Nanobody replacements against a Nocardioides DUF2695 protein

The target is a DUF2695 domain-containing protein from Nocardioides.

Target sequence: MVEPSESECLLCFLRRAVAGDGCAHTWEHVLRFREARVPRAVGLEQRLLGVGARCDCTVLERGFWPARALWQRDLDTDELTEPTPWPGCAGVGATSARPCAHWVRRTRWDVPSGW

Starting nanobody, numbered sequentially along the chain: QVQLQESGGGLVQAGGSLRLSCAASGSISSYDDYGWYRQAPGKEREFVAGISGGGITFYADSVKGRFTISRDNAKNTVYLQMNSLKPEDTAVYYCAVDKIREYSDDGILVPVEEYWGQGTQVTVSS

Every structure here, and every gain, loss or lack of change in binding, is a computational estimate rather than a measurement.

Trial 1. The binder gets tyrosine in place of Gly50 (CDR2), aspartate in place of Ile108 and serine in place of Pro111 (both CDR3). Ile108 rests against target Arg47, while Gly50 and Pro111 only graze target Trp109 and Gly50, respectively. Predicted binding is sharply reduced, and no reliable pose emerges. Crowding near the tryptophan or loss of the isoleucine's nonpolar surface could be responsible.

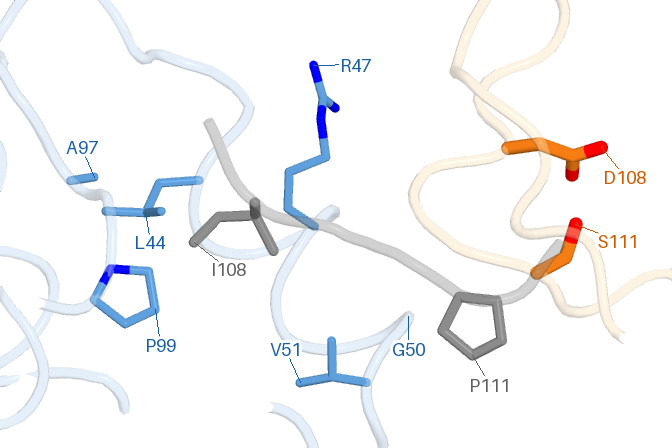
Aspartate at 108 and serine at 111, overlaid on the starting pose near target Arg47 and Gly50, with old side chains gray, new ones orange and target residues blue. These views use one predicted model apiece and draw its polar contacts as dashes; a bond that most other predictions lack is treated as absent in the text.

Trial 2. Valine goes in place of Ile56 (CDR2), which brushes target Arg68, and arginine in place of Glu114 (CDR3), which forms a salt bridge with target Arg108. The pair greatly reduces predicted binding and gives no dependable complex. The charge reversal is the likelier cause, since it would turn attraction into repulsion.

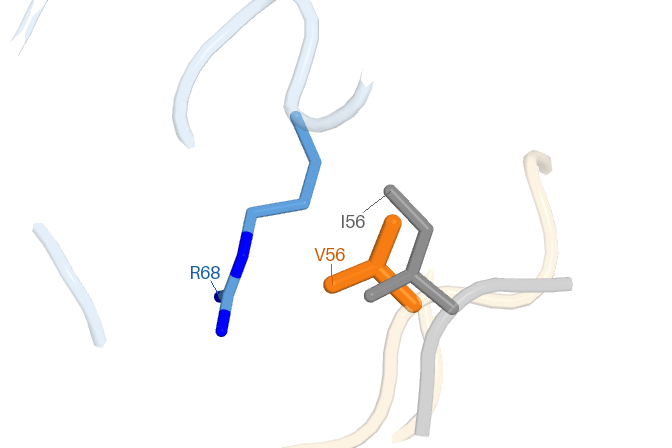
Valine in place of Ile56, with target Arg68.

Trial 3. This variant has methionine in place of Gly35 (CDR1), at the edge of target Trp109, and tyrosine in place of Glu114, the partner of target Arg108. Predicted binding is much reduced, with the binder's placement uncertain. Tyrosine cannot keep the salt bridge, and methionine may fill space the tryptophan needs.

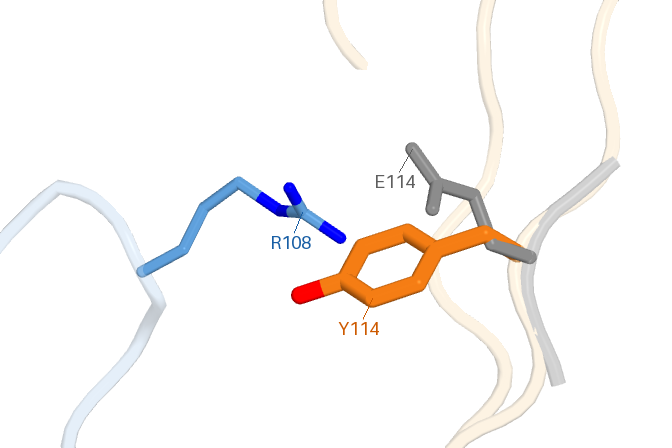
Tyrosine at 114, overlaid on the starting pose near target Arg108.

Trial 4. The replacements are asparagine in place of Gly50, beside target Trp109, and, in CDR3, aspartate in place of Tyr103 and tyrosine in place of Val110. Both CDR3 residues lie against target Arg47, and Val110 also meets target Gly50. Predicted binding is strongly reduced. There is no trustworthy pose to inspect, but Arg47 may need well-fitted packing along its side chain more than another nearby acid.

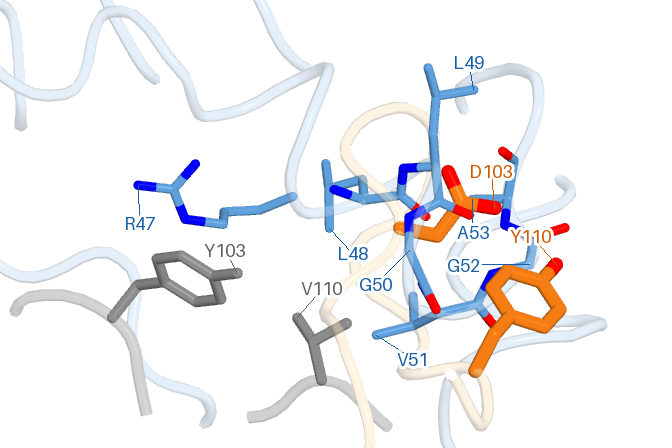
Aspartate at 103 and tyrosine at 110, overlaid on the starting pose near target Arg47 and Gly50.

Trial 5. Next come tyrosine in place of Asp106 (CDR3) and glutamine in place of Val110. Asp106 contacts target Leu44, pairs with the charge of target Arg47 and shares a backbone hydrogen bond with target Arg98; Val110 covers target Arg47 and Gly50. The result is a large reduction in predicted binding, without a settled pose. The ring may be too bulky, or glutamine too polar for the valine's site.

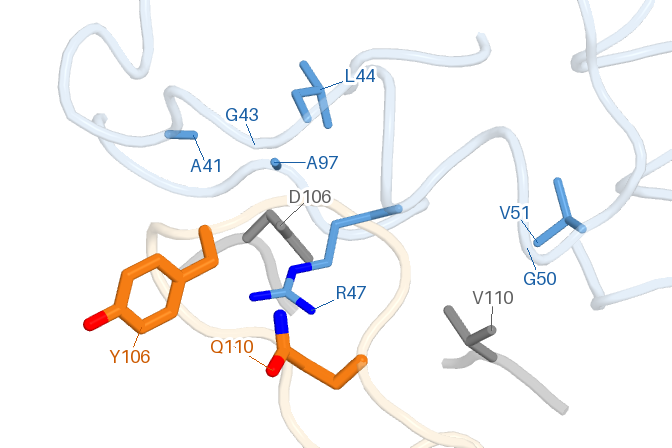
Tyrosine at 106 and glutamine at 110, with target Leu44, Arg47 and Gly50.

Trial 6. The binder takes glycine in place of Asp33 (CDR1), proline in place of Asp98 (CDR3) and tyrosine in place of Asp106. These aspartates pair with target Arg105, Arg108 and Arg47, respectively, and Asp33 also touches target Trp109. Predicted binding is heavily reduced, and no convincing complex forms. Removing three acids facing an arginine-rich surface is a plausible cause, though proline could also distort the loop's base.

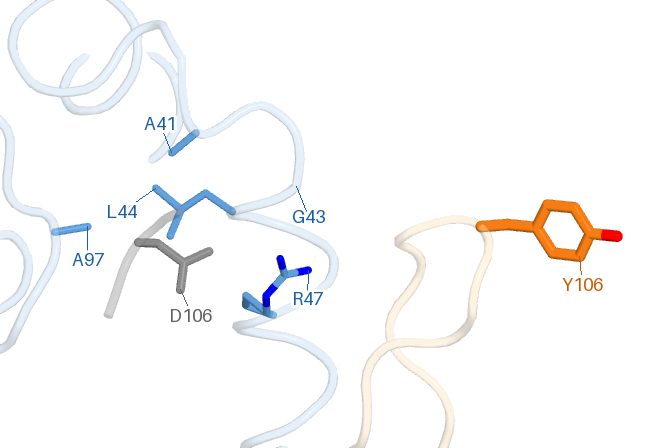
Tyrosine at 106, overlaid on the starting pose near target Leu44 and Arg47.

Trial 7. Leucine goes in place of Tyr31 (CDR1), aspartate in place of Glu102 (CDR3) and valine in place of Asp106. Tyr31 skims target Arg105, while the two acids pair with target Arg98 and Arg47. Predicted binding is essentially unchanged, so the starting design remains the current lead. Leu31 stays marginal, Asp102 keeps its salt bridge, and Val106 sits against target Ala41, Gly43, Leu44 and Arg47. The charge at 106 thus appears dispensable here, perhaps because compact nonpolar packing compensates.

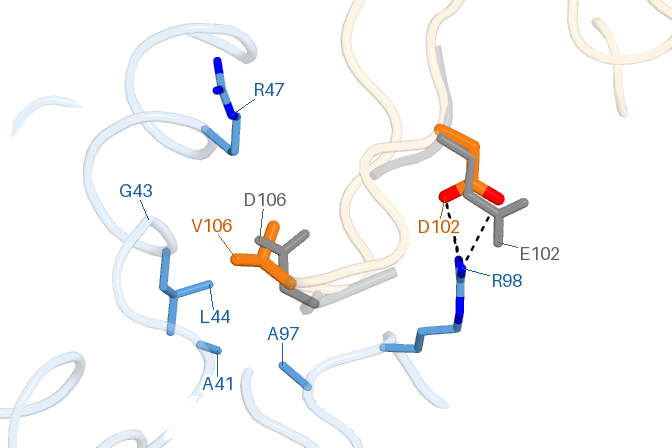
Valine at 106 and aspartate at 102, with target Leu44, Arg47 and Arg98.

Trial 8. This trial puts asparagine in place of Asp98 and glycine in place of Asp106, the partners of target Arg108 and Arg47. Predicted binding is reduced by a wide margin, leaving no reliable pose. Since trial 7 tolerates an uncharged residue at 106, suspicion falls on the lost bridge to Arg108, although glycine also gives up the packing that valine supplies.

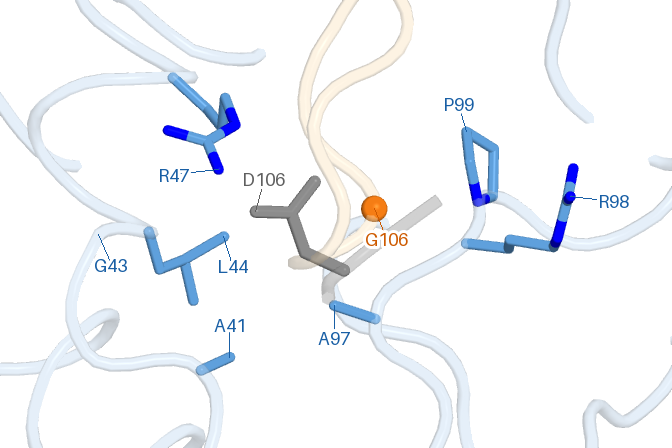
Glycine at 106, overlaid on the starting pose near target Leu44, Arg47 and Arg98.

Trial 9. The variant carries aspartate in place of both Tyr31 and Gly107 (CDR3), plus glycine in place of Pro111. The original residues make only glancing contact with target Arg105, Arg98 and Gly50, respectively. Predicted binding is severely reduced, and the pose is unresolved. Such light contacts do not explain this; exchanging a glycine and a proline may alter the shape of CDR3.

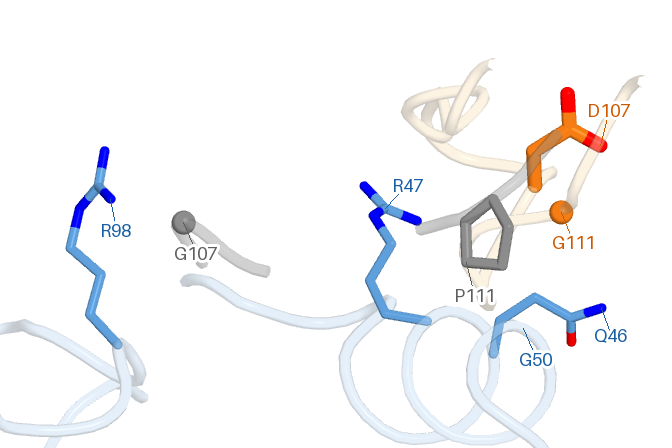
Aspartate at 107 and glycine at 111, overlaid on the starting pose near target Gly50 and Arg98.

Trial 10. Glutamate goes in place of Gly54 (CDR2) and proline in place of Ser104 (CDR3), where neither original residue consistently touches the target. Predicted binding is improved, and this becomes the current lead. Glu54 just reaches target Arg105, and Pro104 makes no lasting contact. Nearby, binder Asp105 now meets target Ala41, and binder Asp106 gains a backbone hydrogen bond with target Ala97. Proline may steady the loop while glutamate complements the positive surface, but their contributions cannot be separated.

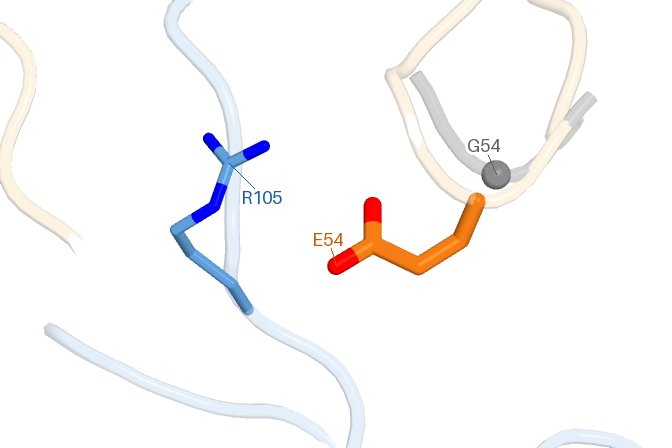
Glutamate in place of Gly54, with target Arg105.

Trial 11. The binder receives tyrosine in place of both Phe58 (CDR2) and Ile100 (CDR3). In the current lead, Phe58 nestles among target Thr107, Trp109, Val111 and Pro112, and Ile100 leans on target Arg105. Predicted binding is about the same, and neither replacement is kept. Tyr58 adds a hydrogen bond to Thr107, while Tyr100 and the backbone of binder Tyr31 bond to Arg105. Lost packing elsewhere, of binder Tyr59 on target Ser113 and binder Ile108 on target Ala97, may offset these gains.

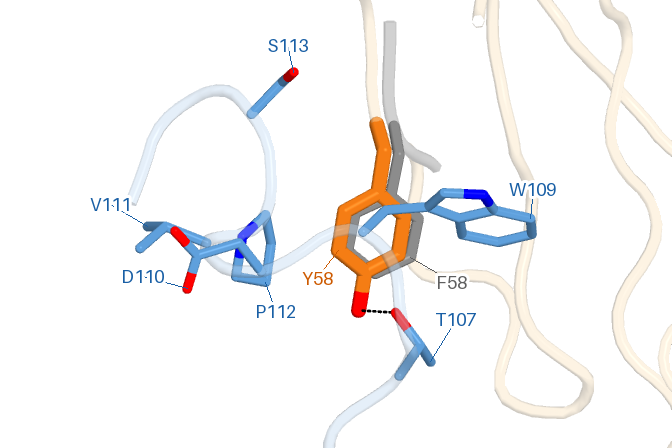
Tyrosine in place of Phe58, with target Thr107, Trp109 and Pro112.

Trial 12. Here arginine goes in place of Tyr59 (CDR2), which touches target Ser113, and methionine in place of Ile108, which now contacts target Leu44, Arg47 and Ala97. Predicted binding is effectively unchanged, and the current lead stands. Arg59 loses the packing but keeps a backbone hydrogen bond to Ser113, which needs no particular side chain. Met108 trades Arg47 for target Leu48, suggesting that this patch accepts another sizeable hydrophobic residue.

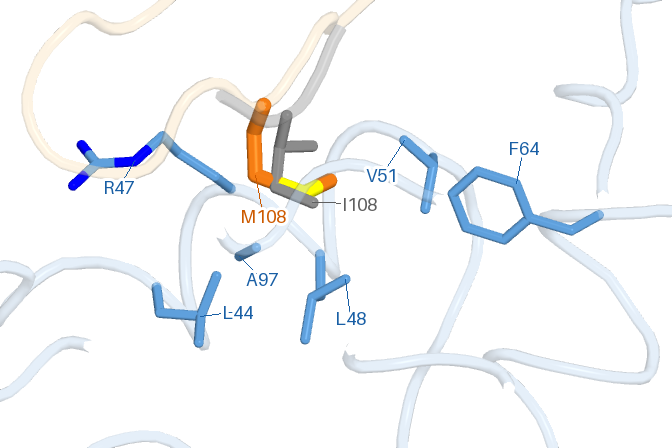
Methionine in place of Ile108, with target Leu44, Arg47, Leu48 and Ala97.

Trial 13. The replacements are arginine in place of Ser52 (CDR2), which grazes target Thr107, and leucine in place of Ile100, which rests on target Arg105. Predicted binding is greatly reduced. Arg52 contacts both target residues and hydrogen bonds to the backbone of Arg105, but brings two positive charges together, and Leu100 scarcely reaches Arg105. Although binder Tyr37 gains a hydrogen bond to target Arg108, binder Ile56 and Phe58 lose packing on target Pro112 and Thr107, and binder Thr57 loses its backbone bond to target Ser113. Repulsion and bulk probably dislodge CDR2.

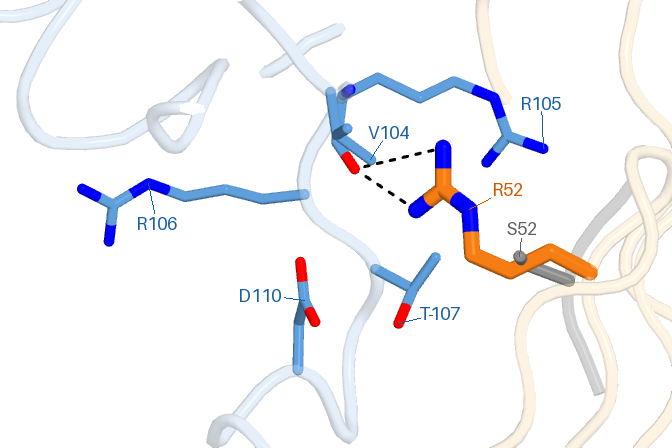
Arginine in place of Ser52, with target Arg105 and Thr107.

Trial 14. Histidine goes in place of Asp33, the partner of target Arg105, and valine in place of Phe58; both original residues lie against target Trp109. A steep reduction in predicted binding follows, with no credible pose. Mostly neutral histidine would be a poor salt-bridge partner, and valine probably cannot cover the surface that the ring does.

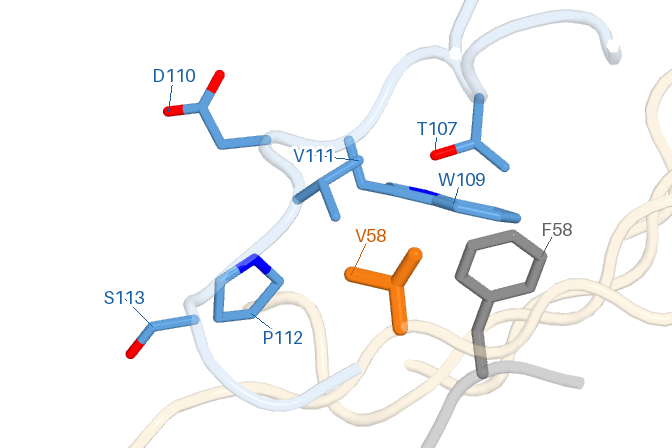
Valine in place of Phe58, with target Thr107, Trp109 and Val111.

Trial 15. This variant has arginine in place of both Ser52, lightly touching target Thr107, and Tyr103, lying along target Arg47. Predicted binding is again much reduced, and the binder cannot be placed reliably. The new positive charges would sit near target Arg105 and Arg47, making repulsion a reasonable explanation.

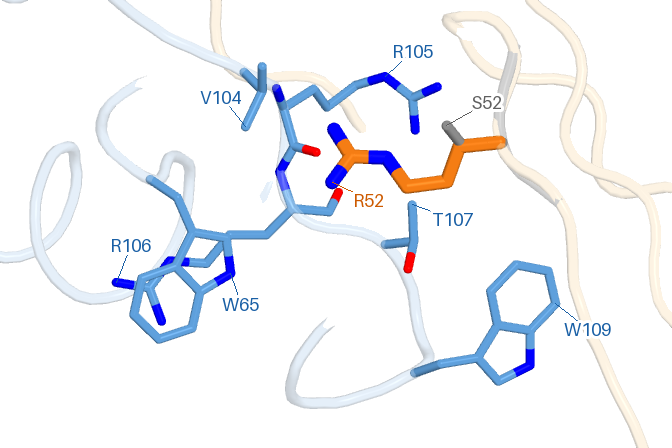
Arginine at 52, overlaid on the current lead's pose near target Arg105 and Thr107.

Trial 16. The binder gets tyrosine in place of Phe58, proline in place of Asp98 and tryptophan in place of Tyr103. On the target, the old residues engage the Trp109 patch, Arg108 and Arg47, respectively. Predicted binding is sharply reduced, without a dependable pose. Tyr58 is tolerated in trial 11, so the likelier causes are the lost acid and restricted backbone at 98, or the larger ring at 103.

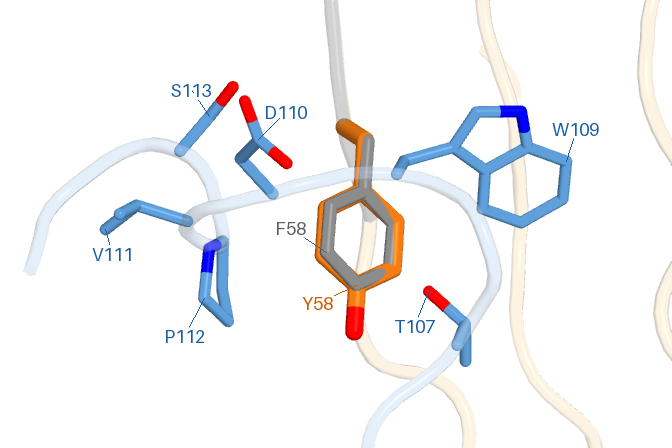
Tyrosine at 58, overlaid on the current lead's pose near target Thr107 and Trp109.

Trial 17. Arginine goes in place of Gly55 (CDR2), tyrosine in place of Phe58 and alanine in place of Leu109 (CDR3). Gly55 has no regular contact, Phe58 occupies the target's Trp109 patch, and Leu109 brushes target Val51 and Arg105. The combination improves predicted binding, and all three replacements enter the current lead. Tyr58 keeps the ring's contacts and hydrogen bonds to target Thr107, while Arg55 and Ala109 remain peripheral. Binder Ile56 gains packing on target Trp115 and binder Ile108 on target Leu48, though binder Tyr59 and Asp105 lose theirs on target Ser113 and Ala41. Because the same hydrogen bond brings no net gain in trial 11, a subtle resettling of the loops may also matter.

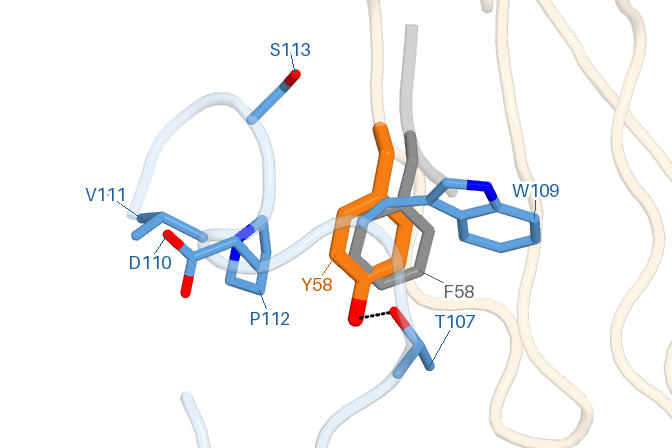
Tyrosine in place of Phe58, with target Thr107, Trp109, Val111 and Pro112.

Trial 18. The variant has tyrosine in place of Ile51 (CDR2), leucine in place of Tyr58 and glycine in place of Ile108. Ile51 skims target Trp109, Tyr58 covers that patch and bonds to target Thr107, and Ile108 contacts target Arg47, Leu48 and Ala97. Predicted binding is strongly reduced, with no clear pose. Packing is probably lost in both loops, and the bulkier residue at 51 may disturb CDR2.

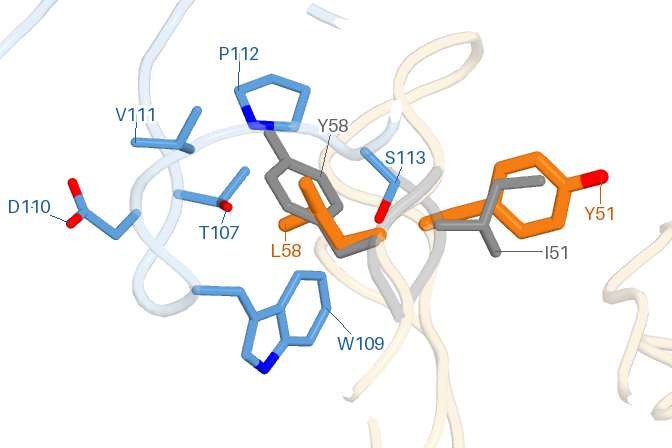
Leucine at 58 and tyrosine at 51, overlaid on the current lead's pose near target Thr107 and Trp109.

The best design overall comes from trial 17. It carries Glu54, Arg55, Tyr58, Pro104 and Ala109, has a confidently modelled interface, and shows greatly improved predicted binding over the start.

Final sequence: QVQLQESGGGLVQAGGSLRLSCAASGSISSYDDYGWYRQAPGKEREFVAGISGERITYYADSVKGRFTISRDNAKNTVYLQMNSLKPEDTAVYYCAVDKIREYPDDGIAVPVEEYWGQGTQVTVSS

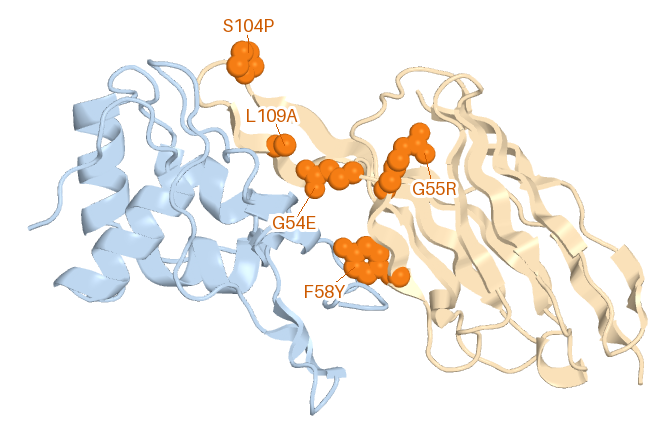
The whole final complex, with the target pale blue, the binder pale orange and side chains that differ from the start as orange spheres.

The predictions favor a binder that meets this target's arginines with acids: Asp33 for target Arg105, Asp98 and Glu114 for target Arg108, and glutamate or aspartate at 102 for target Arg98. They also favor aromatic residues around target Trp109, supplied by framework Tyr37 and Phe47 and a ring at 58, where tyrosine can also bond to target Thr107. Beside these, binder Ile56 packs against target Val104, Pro112 and Trp115, and the backbone at 57 and 59 holds target Ser113. Against the target helix bearing Leu44, Arg47 and Leu48, the preferred binder residues are Tyr103, a compact aspartate or valine at 106, isoleucine or methionine at 108, and Val110.

Both predicted improvements preserve this core and include replacements at its margins. The predictions disfavor variants that remove the acids at 33, 98 or 114, put arginine at 52, 103 or 114, enlarge the binder's glycines at 35 or 50, or strip the packing surface from 58 or 108. Since every trial combines replacements, each of these single-position preferences remains an inference.